# Nanobody variants against a bacterial colicin/pyocin immunity protein

Target, a colicin/pyocin immunity protein: MPMTYEEYLDEVTTLITEKYDLEDEAAIALVMAAQDKEYFCPHDDDPALRNLEQAHADARKLFKERQNFLA

Starting nanobody (numbered sequentially along the chain): QVQLVESGGGLVQAGGSLRLSCAASGATSGLKSMTWFRQAPGKEREFVAAVVRSGSITTYLPSVKGRFTISRDNAKNTVYLQMSSLKPEDTAVYYCGGSRLWFVSTAAGVDYWGQGTQVTVSS

The predicted pose of the binder on its target:
């Protein structure tokens, strides 16, 4: 069953804190910044994109590119 | 089990201010965020504001941004909504929500609701 959009953002945030050792606030701010840049619009539109494999990919991308999202 | 009790609603003239409170009790340690929603007669509940557990990150409905401030006092397990520059269209029952998710923008993301407090803004 697909996650809701809000559950998806929570999962991505959790993965960032667990895999890349960011504090909760830093991970939340990064996910919010990505959301503000419309990174998650496809995920909002298509429940099939809200799955665990995609969440790991998004967590990795957001972390690796965090200076671009937070700029 | 979490209980949320809102207070501070009332009648106020346009341009005025009110401060709503939401006292949380029970098993609150699992809550990642607290929210305010509002519901005008004949409408669905509308997201107003959210604050994460630490108090450091907030989000707002665009039409209230700059006029409303959400905050929390973790020592008291209480969330506040400071409303200023009130308009007749802000008239609604305001509901406090608690969620086990960091990001809440729809009612479906809320796990616990208060009973609501009425805010009426006269012109």

All structures and binding effects here were computed, and none was measured.

## S33T

Following S33T, the target was predicted to be bound better than by the starting nanobody. Neither serine nor threonine at this CDR1 position kept up a contact with the target, so the contacts do not explain the gain. The branched threonine may have helped to set the loop's shape. The edit was carried into the parent sequence.

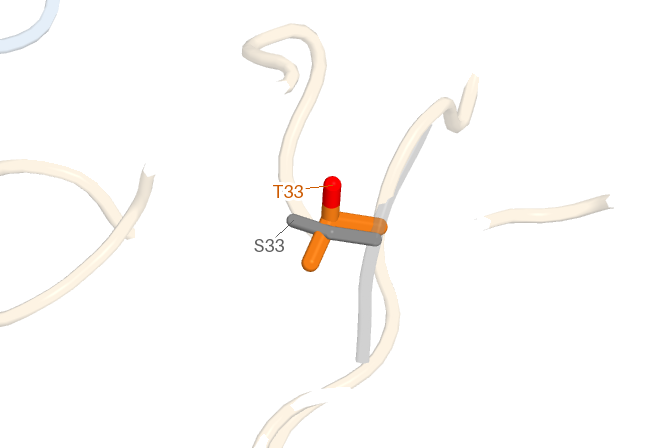
S33T with no target residue near enough to draw; close-ups show the old side chain in gray, the new one in orange and target residues in blue. Only one of the repeated predictions is pictured each time, with dashes for its possible hydrogen bonds; some don't hold up in repeat predictions, and the text doesn't count them.

## S54V

S54V in CDR2 was computed to be an affinity-reducing change. The serine had rested against the target's E25 and hydrogen-bonded to it, whereas valine only grazed the target's D24, E25 and I28. A new backbone hydrogen bond from the binder's S56 to E25 did not compensate. A hydroxyl probably suits this acidic edge better than a methyl group, and S54 stayed.

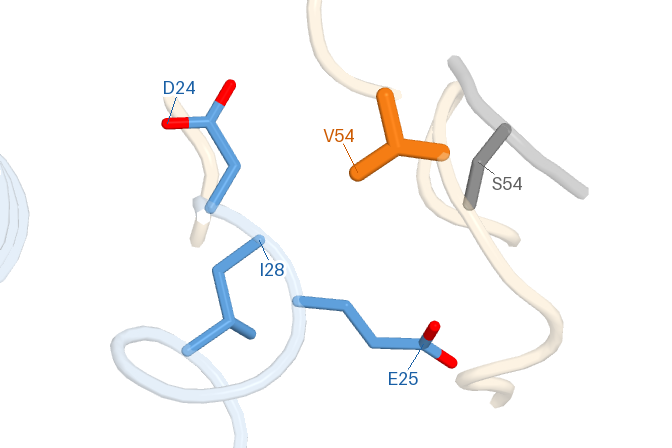
S54V beside the target's D24, E25 and I28.

## L101K

In the model, L101K rendered the binder far less sticky toward the target. This CDR3 leucine had lain against the target's E6, E7 and D10. Lysine might seem a natural partner for those acids, but it formed no salt bridge and lost the contact with E6. The site appears to reward a snug nonpolar fit against the carbon portions of those residues.

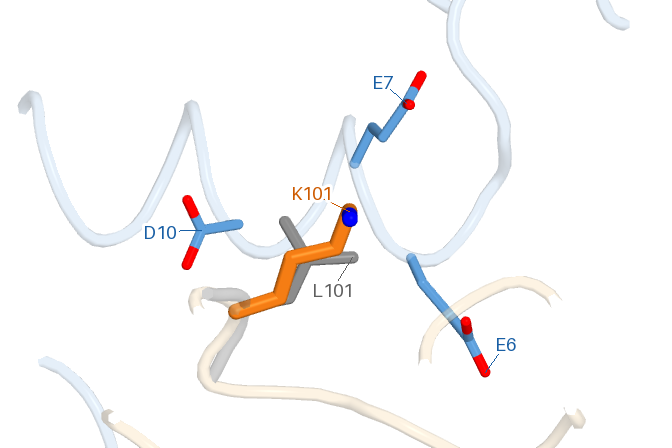
L101K with the target's E6, E7 and D10.

## L101F

L101F was predicted to make the binder stick much less tightly. Phenylalanine touched the same target residues as leucine, and the binder's T59 gained contact with the target's M32, but the binder's S105 lost a hydrogen bond to the target's E6. Together with the lysine result, this suggests that leucine's shape mattered as well as its hydrophobicity. L101 was retained.

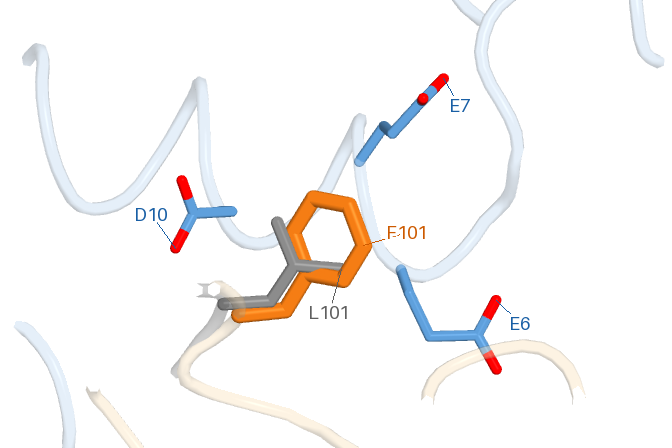
L101F against the target's E6, E7 and D10.

## W102Y

With W102Y in CDR3, modelled binding was far worse than for the parent sequence. Tryptophan had made a backbone hydrogen bond to the target's D10 and covered its T13, D24 and I28. Tyrosine kept all of that, added packing against D10 and hydrogen-bonded to D24, so the contacts alone do not account for the drop. Perhaps the larger indole ring filled the site more completely. W102 remained.

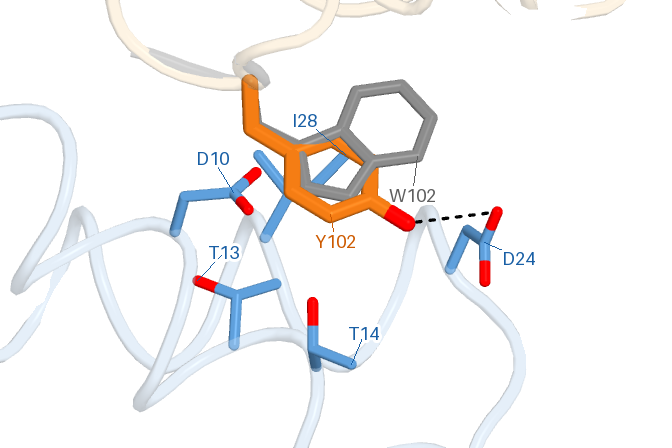
W102Y among the target's D10, T13, T14, D24 and I28.

## G109S

G109S came out as an affinity-enhancing change in the prediction. The CDR3 glycine had no lasting contact with the target, while serine brushed the target's E6. That small addition may have helped, as may the lower backbone flexibility that comes with replacing glycine. The edit joined S33T in the parent sequence.

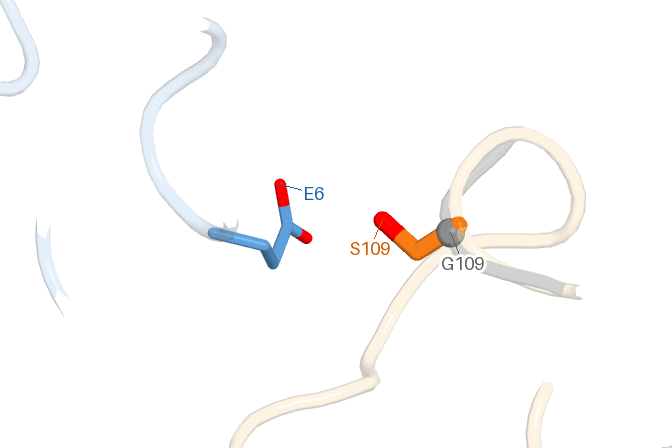
G109S near the target's E6.

## S105Y

S105Y made the binder stickier toward the target in the calculation. In the parent sequence, this CDR3 serine had offered only a hydrogen bond to the target's E6. Tyrosine bonded to E6 through its backbone, lay against the target's E6 and Q35, and hydrogen-bonded to Q35.

The likely advantage was reach, since the ring could cover more surface and still present a hydroxyl to a polar partner. Y105 was carried forward alongside T33 and S109.

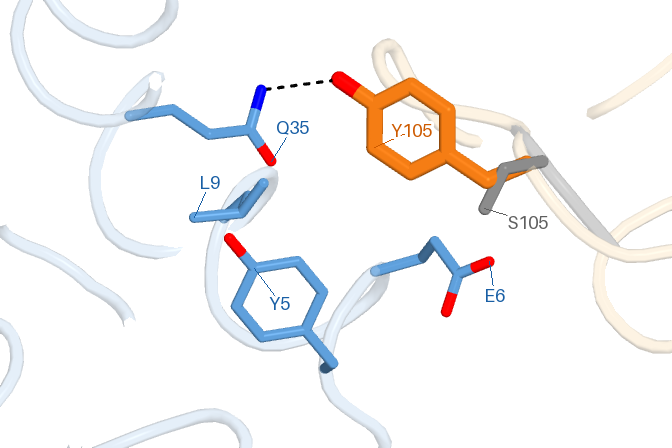
S105Y with the target's Y5, E6, L9 and Q35.

## T106N

The T106N variant was expected to stick to the target about as tightly as before. This CDR3 threonine had hydrogen-bonded to the target's E6 through both backbone and side chain. Asparagine still bonded to E6, but the backbone bonds from binder positions 105 and 106 were lost. These apparently could be spared here, though with no gain the parent sequence kept T106.

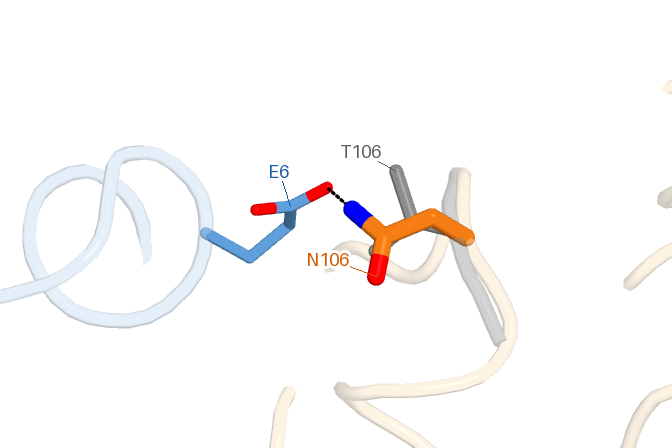
T106N next to the target's E6.

## T106I

After T106I, the target was predicted to be bound about as well as by the parent sequence. Isoleucine traded the threonine's hydrogen bonds for simple packing against the target's E6. Since polar and nonpolar replacements were both tolerated, those bonds were probably worth less than they looked, perhaps because water competes for an exposed carboxylate. The edit was not kept.

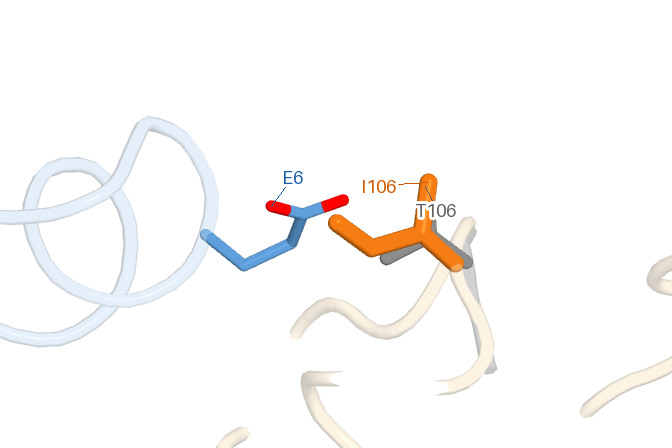
T106I next to the target's E6.

## F103D

F103D was a strongly affinity-reducing change by computation. The CDR3 phenylalanine had sat in a hydrophobic patch formed by the target's L9, I28, V31 and M32. With aspartate, the model could not place the binder reliably, so no new contacts can be described. Removing the ring and bringing a negative charge to a greasy patch on an acidic protein were both plausible costs. F103 stayed.

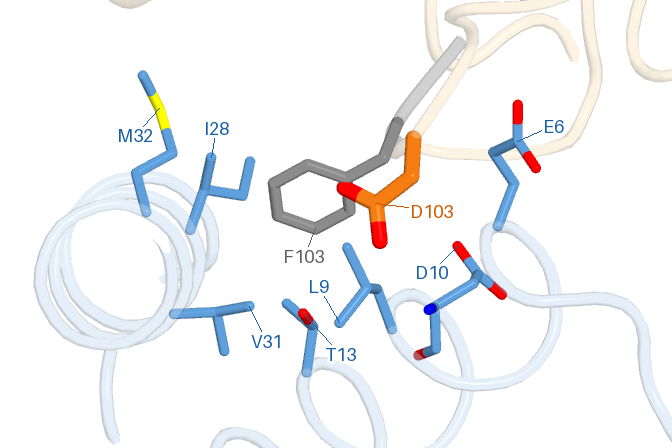
F103D laid onto the parent sequence's pose, with the target's E6, L9, D10, T13, I28, V31 and M32.

## R53Q

R53Q left the modelled binder no more or less sticky, as near as could be told. The CDR2 arginine had only skimmed the target's D24, and glutamine made no persistent contact. A positive charge that was merely near an acid seems to have contributed little. The parent sequence was unchanged.

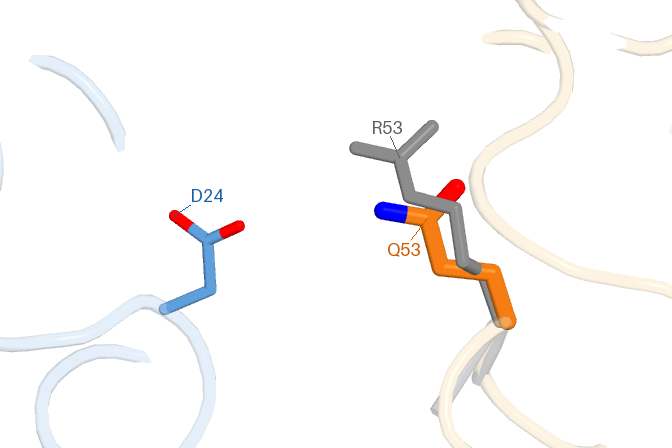
R53Q near the target's D24.

## K32Y

K32Y was predicted to loosen the binder's hold greatly. The CDR1 lysine had formed a salt bridge with the target's D10, while tyrosine settled on no target residue. The binder's W102 gained packing against D10, but that did not rescue the variant. The loss of the charge pair was the likeliest cause, and K32 was retained.

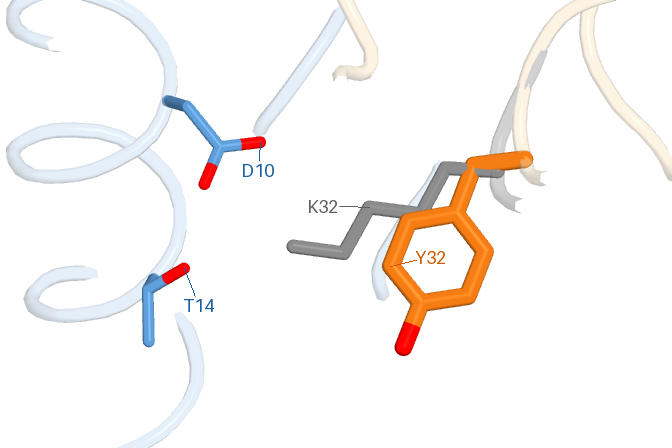
K32Y with the target's D10 and T14.

## S56T

Following S56T, computed binding was about level with that of the parent sequence. Serine and threonine at this CDR2 position both made only glancing contact with the target's E25. The extra methyl group apparently found nothing to fill or disturb, and the edit was not adopted.

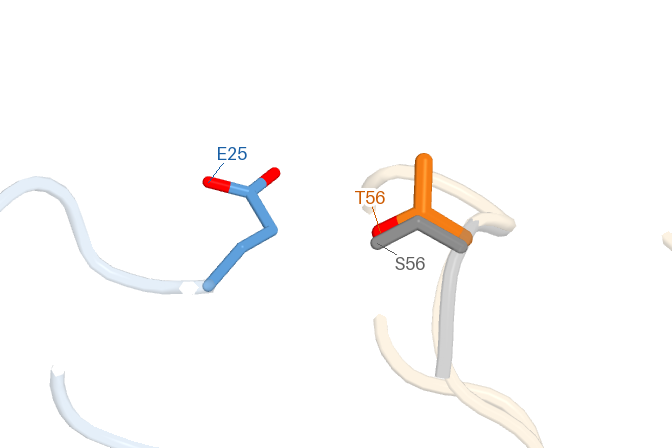
S56T beside the target's E25.

## R100L

R100L was roughly affinity-neutral in the prediction. The CDR3 arginine had formed a salt bridge with the target's E7, which leucine gave up for a faint contact with the target's D10. Unlike the pairing of the binder's K32 with D10, this bridge seemed dispensable, possibly because it was more exposed to solvent. R100 stayed, as nothing was gained.

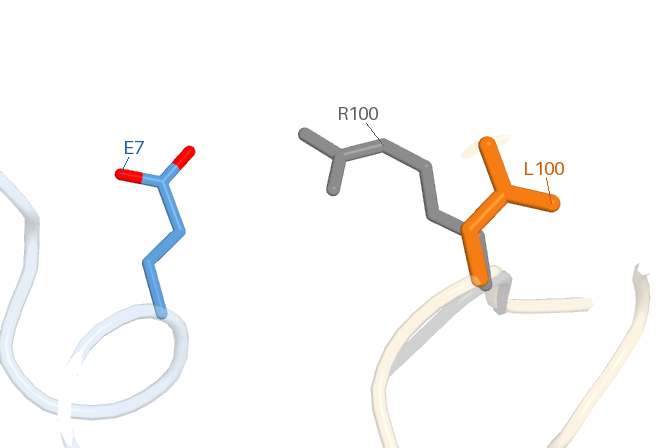
R100L with the target's E7.

## T59N

With T59N, the modelled binder was about as sticky as before. The CDR2 threonine had just reached the target's M32, and asparagine lost even that. So marginal a contact probably added little to the interface. The parent sequence kept T59.

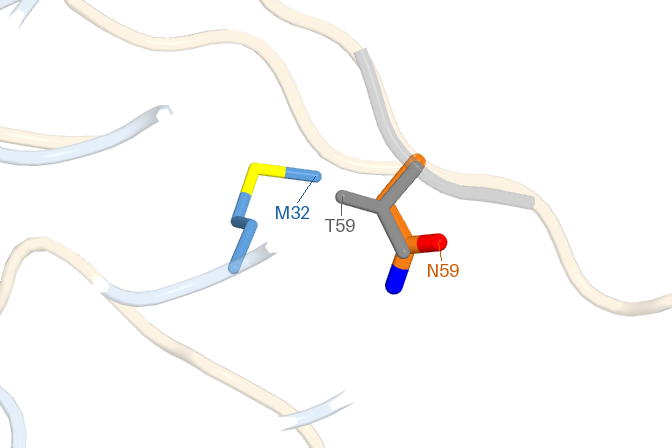
T59N near the target's M32.

## Y105P

Y105P was computed to make the binder stick far less tightly. Proline still touched the target's E6, but lost the tyrosine's backbone hydrogen bond to it and all contact with the target's Q35. The binder's T106 also lost its bonds to E6, and a new salt bridge from the binder's R53 to the target's D24 did not make up the difference.

Proline has no backbone NH and restricts the chain's shape. Because the T106 variants had shed hydrogen bonds at no clear cost, the damage more likely came from losing the tyrosine's reach and distorting the loop. Y105 remained.

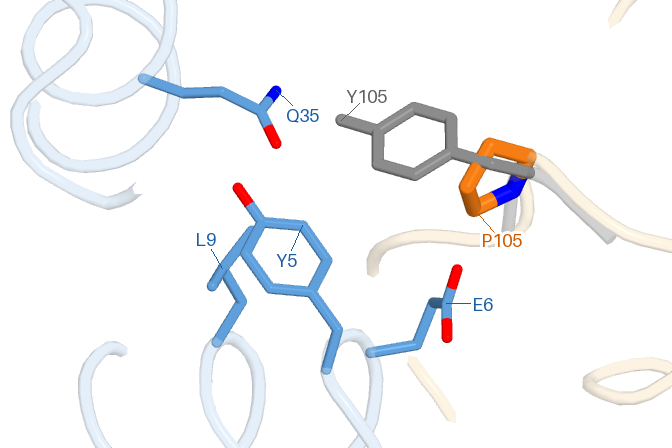
Y105P with the target's Y5, E6, L9 and Q35.

## K32R

After K32R, the target was expected to be bound about as well as by the parent sequence. Arginine preserved the salt bridge with the target's D10 and added a hydrogen bond to its T14, with no clear benefit. Set against K32Y, this suggests that the position needed a long, positively charged side chain, and that either would serve. Lysine was kept.

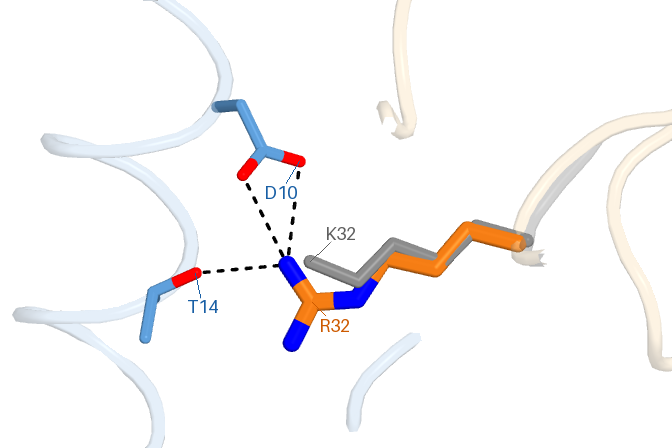
K32R with the target's D10 and T14.

## R53K

R53K was modelled as an essentially affinity-neutral change. Lysine, like arginine, only brushed the target's D24. Along with R53Q, this pointed to a peripheral position where charge mattered little, and the parent sequence kept R53.

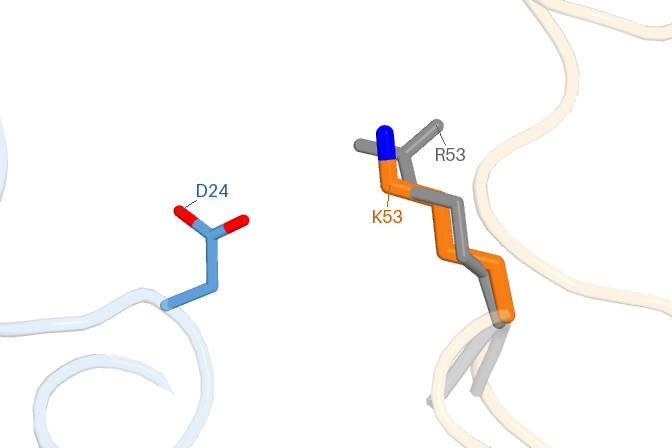
R53K near the target's D24.

## I57R

I57R rendered the binder far less sticky in the prediction. The CDR2 isoleucine had nestled against the target's E25, I28 and M32. Arginine touched the target's I28 and A29, lost E25 and M32, and formed no salt bridge, although the binder's S56 gained a hydrogen bond to E25. A compact hydrophobic side chain probably fits this largely nonpolar spot better than a long charged one. I57 was retained.

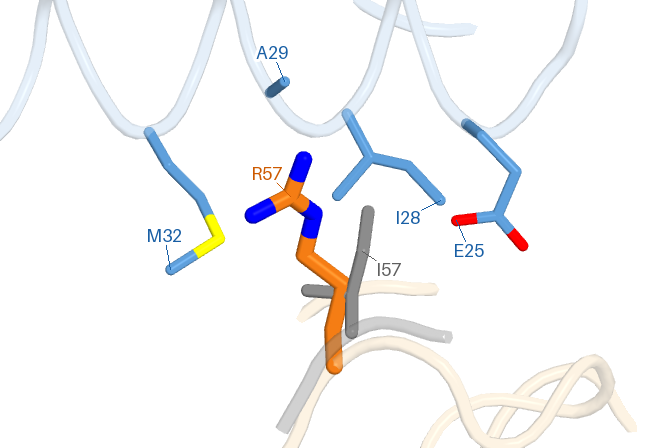
I57R among the target's E25, I28, A29 and M32.

## The final design

The best design overall combined S33T, G109S and S105Y. It was predicted to bind far better than the starting nanobody, with a confidently modelled interface.

Final sequence: QVQLVESGGGLVQAGGSLRLSCAASGATSGLKTMTWFRQAPGKEREFVAAVVRSGSITTYLPSVKGRFTISRDNAKNTVYLQMSSLKPEDTAVYYCGGSRLWFVYTAASVDYWGQGTQVTVSS

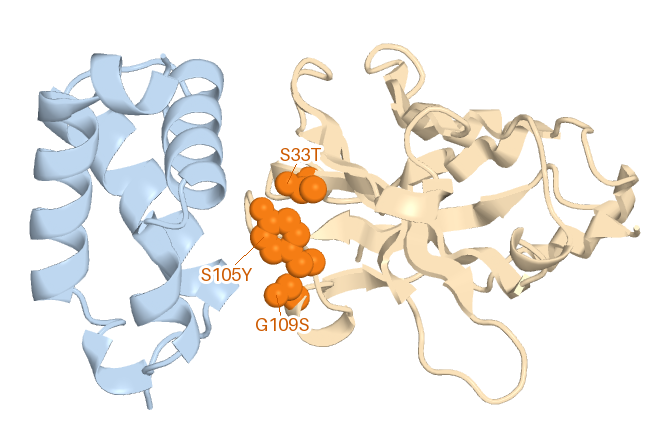
The final complex, with the target in pale blue, the binder in pale orange and the side chains that differ from the start as orange spheres.

## What this target wants from a binder

The predictions favored a well-fitted hydrophobic core, supplied mostly by CDR3, against the target's helices. The binder's F103 covered the target's L9, I28, V31 and M32, with the binder's I57 alongside. Position 102 preferred tryptophan over the target's T13, D24 and I28, and position 101 preferred leucine against its E6, E7 and D10.

Around that core, the predictions favored lysine or arginine at binder position 32 to pair with the target's D10, serine at 54 for its E25, and tyrosine at 105 to reach its Q35. Threonine at 33 and serine at 109 also helped, for less certain reasons. Binder positions 53, 56, 59, 100 and 106 tolerated the replacements tried, without improving.

The changes to avoid, on these predictions, were charges at binder positions 57, 101 and 103, aromatic replacements at 32, 101 and 102, valine at 54 and proline at 105. Although the target's surface is acidic, adding positive charge at the expense of close packing was computed to weaken binding sharply.